The binder, a nanobody, covered a mostly helical face of small ribosomal subunit protein bS20 from Planctomycetota. Arginines made this surface strongly positive, and between them lay leucines, alanines, a histidine and a methionine.

Target sequence: MPNSNSATKRLRQNVTRRDRNRAVKSDLRTQLRKVHAAVAAGDVATAEAEFIVVAKKLDQAGSSKIMHRNTASRTKSRLQKAIKAVKQKAAQ

Starting nanobody: QVQLVETGGGLVQPGGSLKLSCAASGSTSGIDDMGWYRQAPGKQRELVATMTSGGGIRSEDSVKGRFTISRDNAKNTVYLQMNSLKPEDTAVYYCNALVEDDGWDFYWGQGTQVTVSS

The two are predicted to dock like this:
């Protein structure tokens, strides 16, 4: 039978990691909502400021493997396109 | 691509009730958060309430106790039961969905007008 201390340690580590991952994803959702609300309102300044915050958090999530790096990169790209579109309309 | 269609808006007297519905269609398998925002004339769009697929709820303080968000995940539909409506609740109400599918994206409906007036 496997060592019960080793099996117990792995189980506890998995639960702690899962809880932390949920918290990080919940925070990302909150930050994404802020960017998206600013974009919908046409508020370029707020959208750009909030994008800087969420881009850093997306990079951190990708680096720590909470999120696949490609998922983080594509999410940033989609937000940048949305902000660029709002910025271009505002300059017209 | 996900399409969101809001229904249930209208004109109602103060103290009245309305129930908003928002159905998602298209590529719906990645939908997580669904919820409601509103935009009153001359104001910024603000969060009203959101619900995750797991049932986690976030609501604005001014609507707590009066508005109740619910979901039918099988139908990809989110609801907003609005009770004790006030003239201050007058706004266009927008459905919103967070989709997690090879990246995160937000989708908006076209909005439904809610008017609370005598």

Residues are numbered sequentially along each chain, not by an antibody scheme. All structures and binding effects came from a computer model, and none was measured.

## Candidate 1: position 101

The first candidate had lysine in place of Asp101, a residue in the binder's CDR3 loop that only grazed the target's Arg78. The mutation was predicted to be neutral and was not kept. Lys101 made no lasting contact, and the binder's Trp108 lost touch with target His36. In this pose, position 101 was probably too peripheral for its charge to matter.

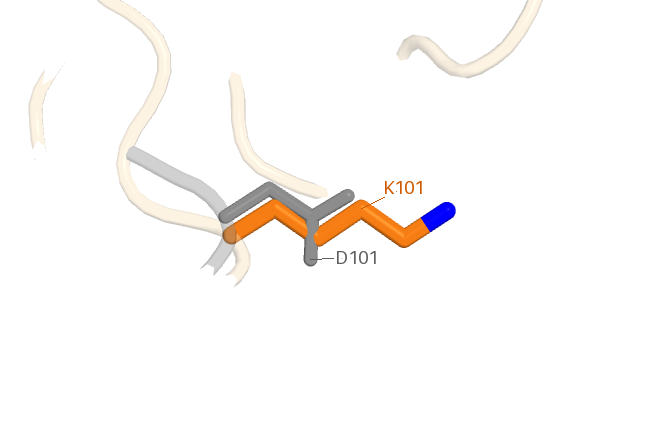
Lysine in place of Asp101, with the old side chain gray and the new one orange; target residues, blue in the close-ups, were too distant to draw here. In every panel, a dashed line is a polar contact in that particular model; the text goes by what most predictions agree on, which may be fewer bonds.

## Candidate 2: position 106

Glutamine went in place of CDR3's Phe106, whose ring rested against target Leu32, Arg33 and His36. Computed binding went down, and the starting design stayed. The model could not place this variant reliably. A flexible, polar amide was probably a poor substitute for a flat ring on that patch.

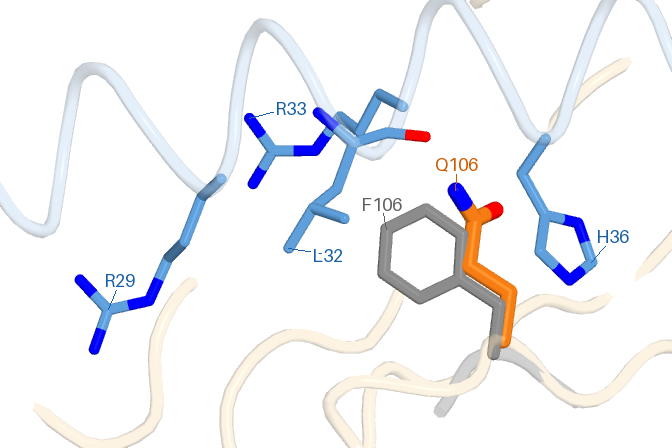
Glutamine in place of Phe106, overlaid on the earlier pose, with target Arg29, Leu32, Arg33 and His36.

## Candidate 3: position 58

In CDR2, tyrosine was tried in place of Arg58, which hydrogen-bonded to target Thr30 but sat near the like-charged target Arg33. Predicted affinity was about the same, and the mutation was left behind. Tyr58 made no persistent contact, while the binder's Gly103 gained a backbone hydrogen bond to target Arg78. Relief of repulsion may have offset the lost bond to Thr30.

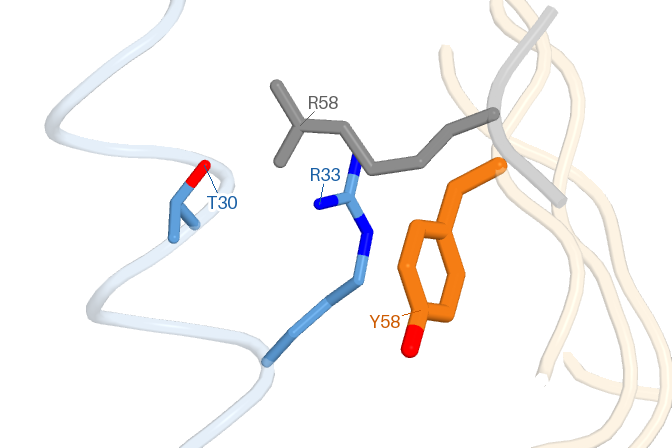
Tyrosine in place of Arg58, with target Thr30 and Arg33.

## Candidate 4: position 104

This candidate carried aspartate in place of Trp104. That CDR3 tryptophan lay against target Lys25, Leu28, Arg29, Leu32 and Met67, with a backbone hydrogen bond to Thr75. The variant was less likely to bind, by the model, and was dropped. Its position on the target was uncertain. Putting a charge beside leucines and methionine was plausibly costly, since they cannot replace the water around a carboxylate.

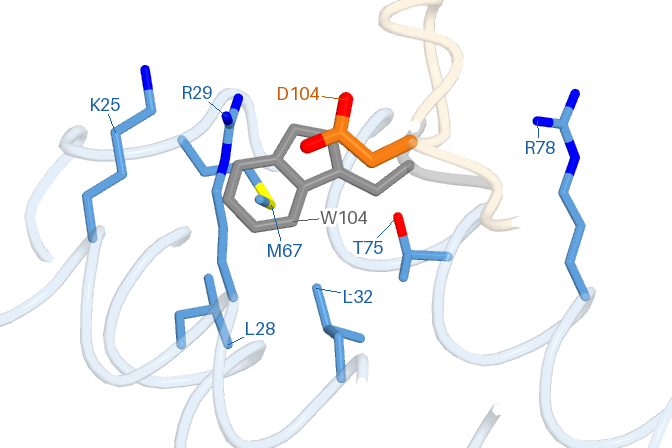
Aspartate in place of Trp104, with target Lys25, Leu28, Arg29, Leu32, Met67, Thr75 and Arg78.

## Candidate 5: positions 33 and 106

Glycine in place of Asp33 came together with serine in place of Phe106. The binder's Asp33, in CDR1, formed salt bridges with target Arg29 and Arg33, while Phe106 covered target Leu32, Arg33 and His36. The pair was predicted to be deleterious and was discarded. No dependable pose emerged. Losing the charge, the ring or both could have been responsible.

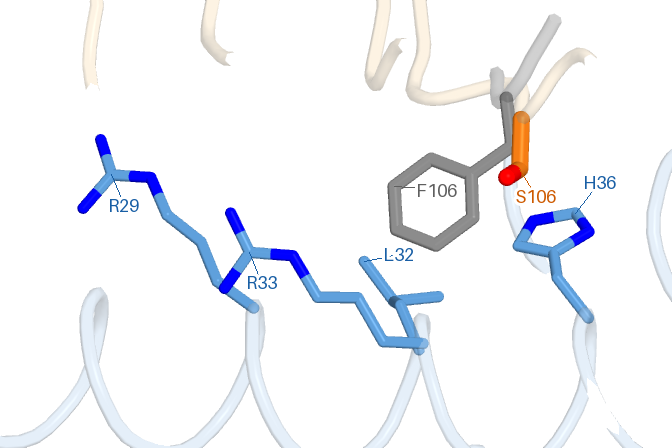
Serine in place of Phe106, with target Arg29, Leu32, Arg33 and His36.

## Candidate 6: position 102

Serine was put in place of CDR3's Asp102, which had a salt bridge to target Arg74 and a backbone hydrogen bond to Arg78. Computed binding hardly moved, so the starting design remained. Ser102 hydrogen-bonded to both arginines and still leaned on Arg74, and the binder's Gly103 gained a backbone bond to Arg78. Uncharged hydrogen bonds apparently served as well as the salt bridge.

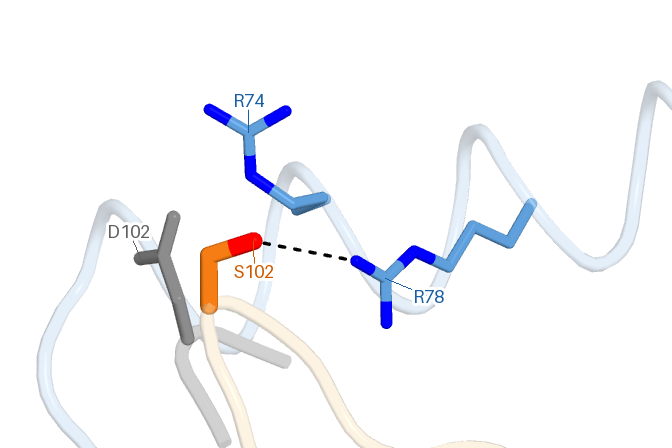
Serine in place of Asp102, with target Arg74 and Arg78.

## Candidate 7: position 103

Next came aspartate in place of Gly103, a CDR3 residue in slight contact with target Thr71, Thr75 and Arg78. Predicted affinity was lower, and the mutation was not adopted. The model found no convincing placement. Despite the nearby arginine, the site may have been too tight for a carboxylate and its surrounding water.

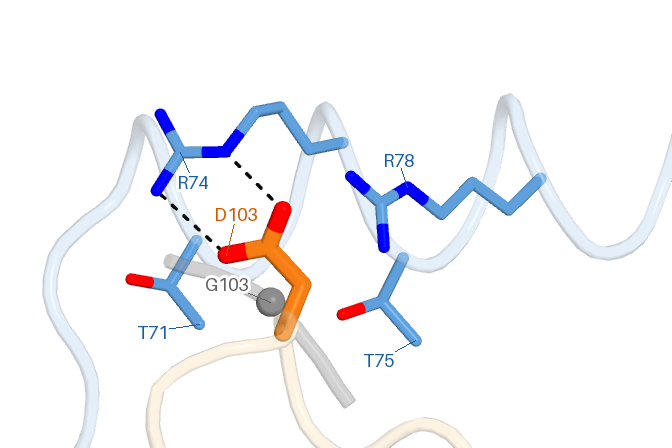
Aspartate in place of Gly103, with target Thr71, Arg74, Thr75 and Arg78.

## Candidate 8: position 105

Tryptophan was introduced in place of CDR3's Asp105, which lay against target Arg78 without a salt bridge. Computed binding went up, and this became the best design so far. Trp105 reached target His36 and Leu79 as well as Arg78, and the pose shifted. The binder's Tyr37 gained a hydrogen bond to target Arg33 and its Glu100 met target Thr71, while its Trp108 left His36. The broad indole ring probably helped by covering nonpolar surface that aspartate could not span.

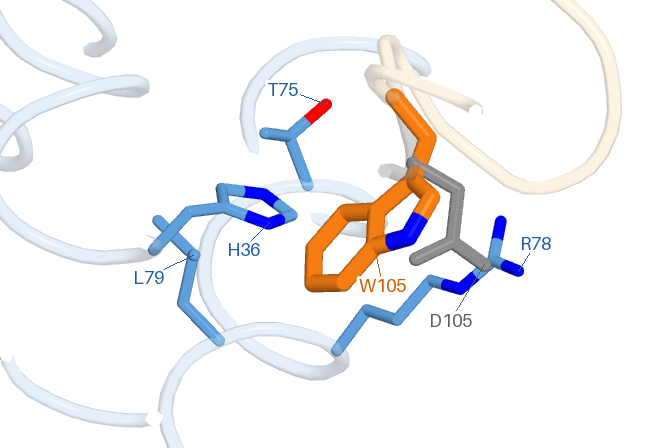
Tryptophan in place of Asp105, with target His36, Thr75, Arg78 and Leu79.

## Candidate 9: positions 33 and 101

On the Trp105 design, glycine went in place of both Asp33 and Asp101, which now formed salt bridges with target Arg29 and Arg78, respectively. This candidate was less likely to bind, by the model, and was set aside. Its pose was unresolved. Lost charge pairing or floppier loops could explain the result, and neither mutation could be blamed individually.

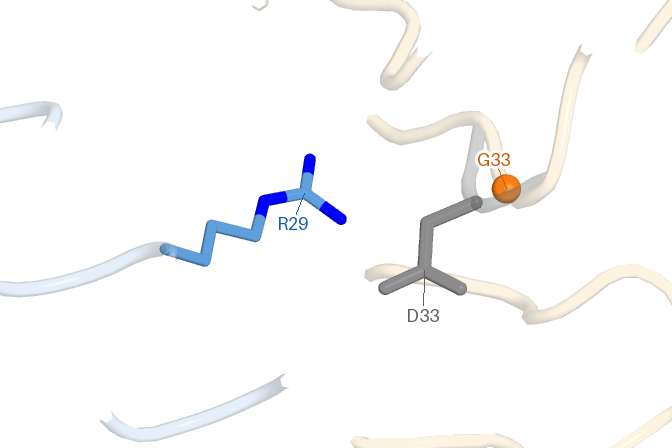
Glycine in place of Asp33, overlaid on the earlier pose, with target Arg29.

## Candidate 10: positions 35 and 102

Glutamate in place of CDR1's Gly35 was combined with asparagine in place of Asp102. Gly35 had no regular contact, whereas Asp102 held a salt bridge to target Arg74 and a backbone bond to Arg78. The combination was predicted to be neutral and was not kept. Glu35 formed a salt bridge with target Arg29, and Asn102 retained only the backbone bond. The gain and loss may have cancelled, or neither may have mattered much.

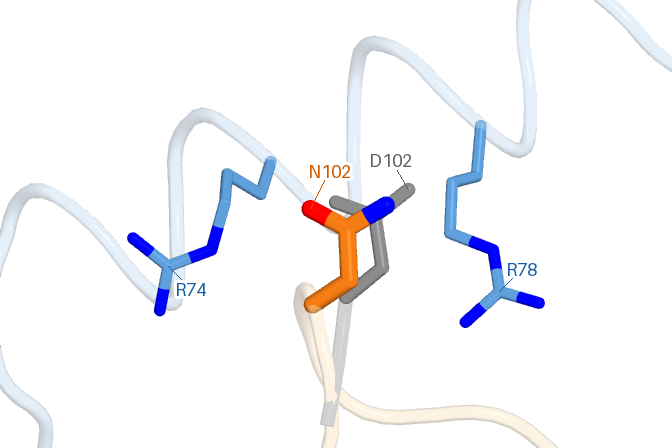
Asparagine in place of Asp102, with target Arg74 and Arg78.

## Candidate 11: positions 101 and 105

This candidate had arginine in place of Asp101 and isoleucine in place of Trp105. The aspartate had paired with target Arg78, and the tryptophan had covered target His36, Arg78 and Leu79. Computed binding fell, so both original residues stayed. The model gave no trustworthy arrangement. Arginine might have repelled Arg78, and isoleucine might have been too short to span the patch, but these effects were not separated.

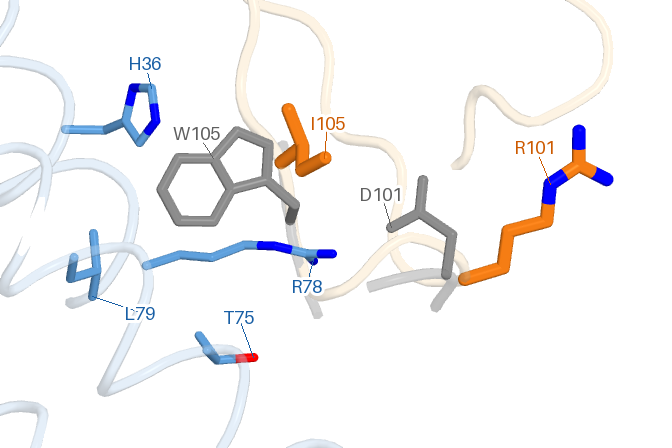
Isoleucine in place of Trp105 and arginine in place of Asp101, with target His36, Thr75, Arg78 and Leu79.

## Candidate 12: position 33

Arginine was tried in place of the binder's Asp33, the salt-bridge partner of target Arg29. The mutation was predicted to be deleterious and was dropped. The variant could not be placed with confidence. Turning attraction into repulsion was the likely cause, consistent with the computed losses in both candidates that had glycine here.

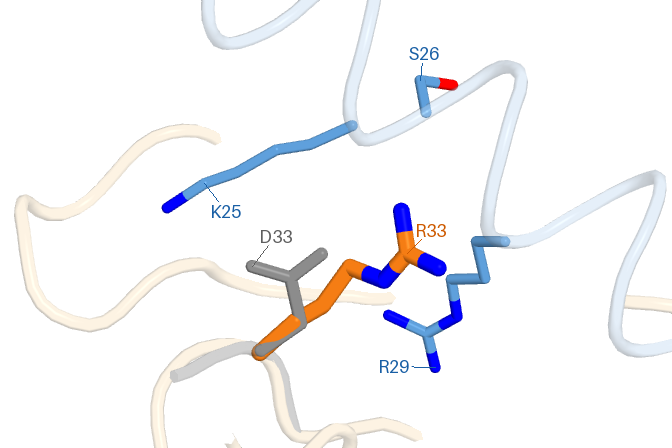
Arginine in place of Asp33, overlaid on the earlier pose, with target Lys25, Ser26 and Arg29.

## Candidate 13: position 107

Aspartate went in place of Tyr107, a CDR3 residue hydrogen-bonded to target Arg78. Predicted affinity was lower, and tyrosine was retained. Asp107 made no sustained contact. The binder also lost the links from its Tyr37, Glu100 and Asp102 to target Arg33, Thr71 and Arg78, respectively. Aspartate was probably too short to reach the arginine, and the tyrosine may also have steadied the loop.

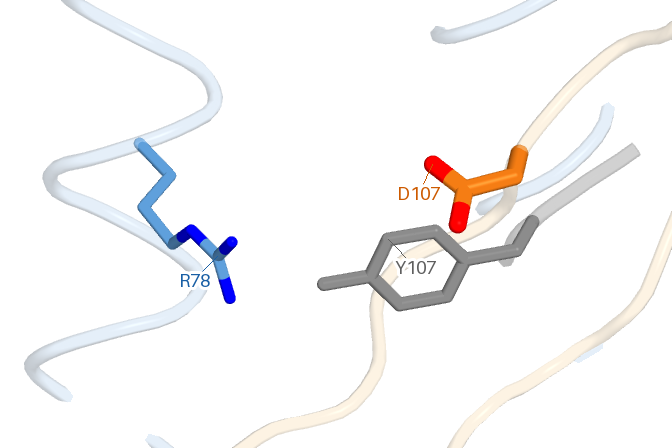
Aspartate in place of Tyr107, with target Arg78.

## Candidate 14: positions 103 and 106

Serine in place of Gly103 accompanied tyrosine in place of Phe106. The glycine had brushed target Thr71, Arg74 and Thr75, and the phenylalanine had rested on target Arg29, Leu32, Arg33 and His36. The pair was predicted to be beneficial, and both entered the best design so far.

Ser103 settled against Arg74 and Thr75 and hydrogen-bonded to Arg78. Tyr106 still covered Leu32, Arg33 and His36, adding hydrogen bonds to Arg33, to the backbone of Arg29 and, through its own backbone, to His36. Elsewhere, the binder's Glu100 took over the Arg29 salt bridge from its Asp33, and its Asp102 lost the bridge to Arg74. Small hydroxyl-bearing additions seemed to suit this surface, although the credit could not be divided.

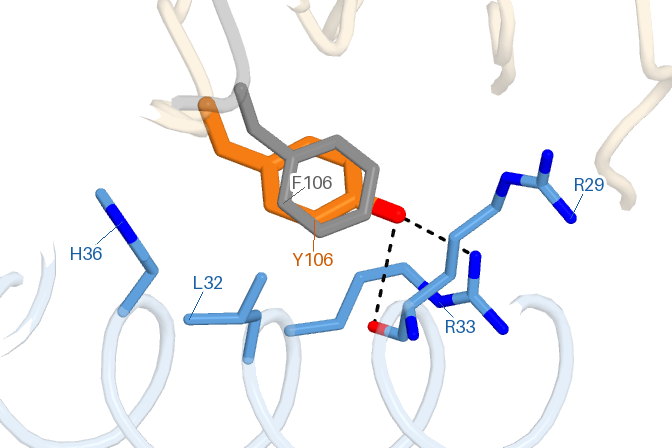
Tyrosine in place of Phe106, with target Arg29, Leu32, Arg33 and His36.

## Candidate 15: position 104

Proline was put in place of Trp104, which now touched target Lys25, Leu28, Leu32 and Met67 and made a backbone hydrogen bond to Thr75. Computed binding went up sharply, making this the best design so far.

Pro104 only skimmed target Leu32, His36, Met67, Thr71 and Thr75. The binder's framework Trp108, however, gained contact with target Arg33 and His36 and a hydrogen bond to the Arg33 backbone. The binder's Asp32 and Asp33 lost their salt bridges. Proline's own contacts did not explain the gain. It may have stiffened CDR3 and let its neighbors sit closer, without the charge that aspartate had brought here.

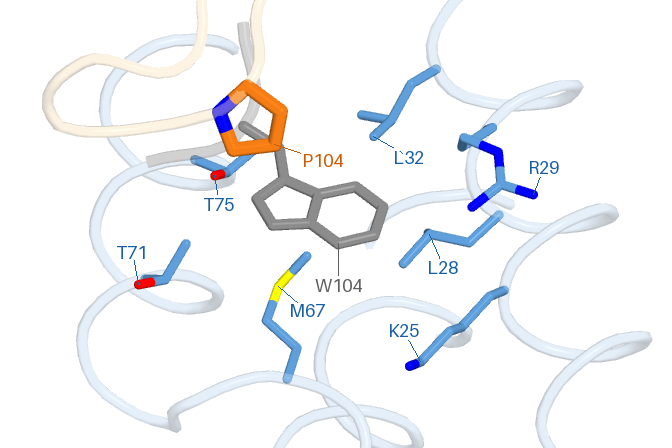
Proline in place of Trp104, with target Lys25, Leu28, Arg29, Leu32, Met67, Thr71 and Thr75.

## Candidate 16: positions 96 and 102

Within CDR3, glutamate in place of Asn96 was paired with glycine in place of Asp102. Asn96 had scarcely reached target Arg33, while Asp102 lay against target Arg74 and bonded to it through the backbone. Predicted affinity was essentially unchanged, and neither mutation was kept. Glu96 formed a salt bridge with Arg33, and Gly102 preserved the backbone bond. The new bridge may have only repaid the cost of taking glutamate out of water.

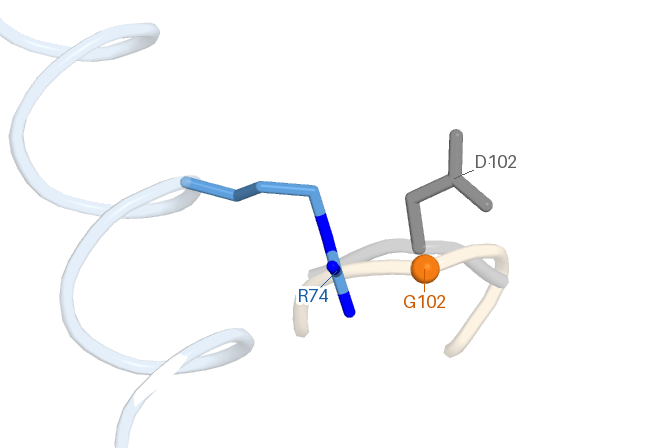
Glycine in place of Asp102, with target Arg74.

## Candidate 17: position 102

Glycine in place of Asp102 was then tested alone, removing the side chain that lay against target Arg74. It was predicted to be neutral and was not carried forward. The backbone bond to Arg74 survived. As serine and asparagine had suggested, this side chain seemed dispensable, which also implied that Glu96 had added little.

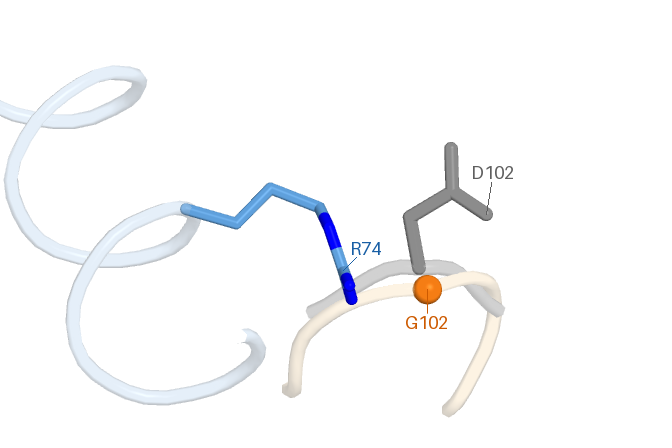
Glycine in place of Asp102 as a single mutation, with target Arg74.

## Candidate 18: position 106

Arginine went in place of Tyr106, which covered target Arg29, Leu32, Arg33 and His36 and made a backbone bond to the histidine. The variant was far less likely to bind, by the model, and was discarded. No reliable pose was found. The mutation removed the ring, as glutamine and serine had, and probably added repulsion from the target's arginines.

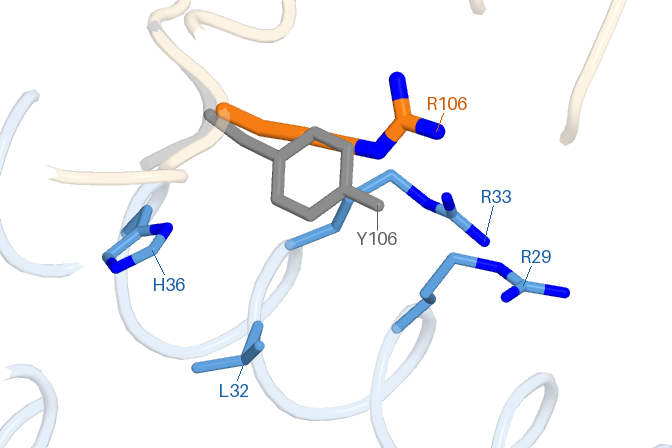
Arginine in place of Tyr106, overlaid on the earlier pose, with target Arg29, Leu32, Arg33 and His36.

## The overall best design

Candidate 15 was the best overall, carrying Ser103, Pro104, Trp105 and Tyr106. Its predicted affinity was far higher than that of the starting nanobody, and its interface was modelled with confidence.

Final sequence: QVQLVETGGGLVQPGGSLKLSCAASGSTSGIDDMGWYRQAPGKQRELVATMTSGGGIRSEDSVKGRFTISRDNAKNTVYLQMNSLKPEDTAVYYCNALVEDDSPWYYWGQGTQVTVSS

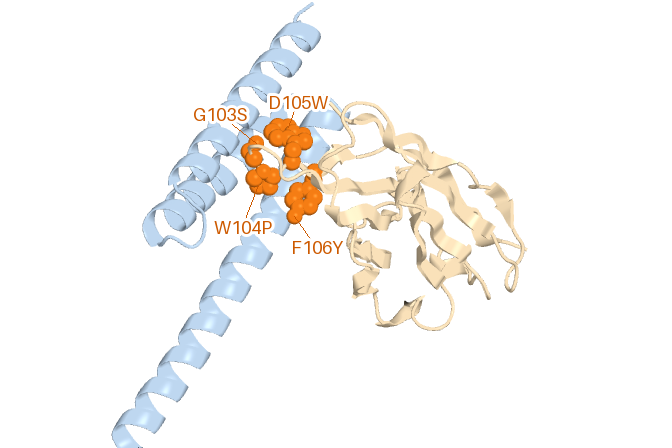
The whole final complex, with the target pale blue, the binder pale orange and the side chains that differ from the start as orange spheres.

## What the predictions favored

The predictions favored a run of aromatic side chains, from CDR3 into the framework, laid across the target's helices. At binder position 105, tryptophan covered target His36, Arg78, Leu79 and Ala82. Position 106 called for an aromatic ring over target Arg29, Leu32, Arg33 and His36, and position 107 for a tyrosine that could reach Arg78. The binder's framework residues Tyr37 and Trp108 both hydrogen-bonded to target Arg33, though neither was varied.

Just before those rings, the model preferred compact, rigid proline at 104. Small, uncharged serine fitted at 103 beside target Arg74, Thr75 and Arg78, although it was tested only together with Tyr106. Position 102 contributed mainly its backbone and tolerated several side chains.

Negative charge was no general answer to this positive surface, since new salt bridges brought no clear computed gain. The predictions argued against aspartate at binder positions 103, 104 and 107, against losing the ring at 106, and against arginine facing the target's arginines, as at 106 or at 33 while that residue paired with Arg29.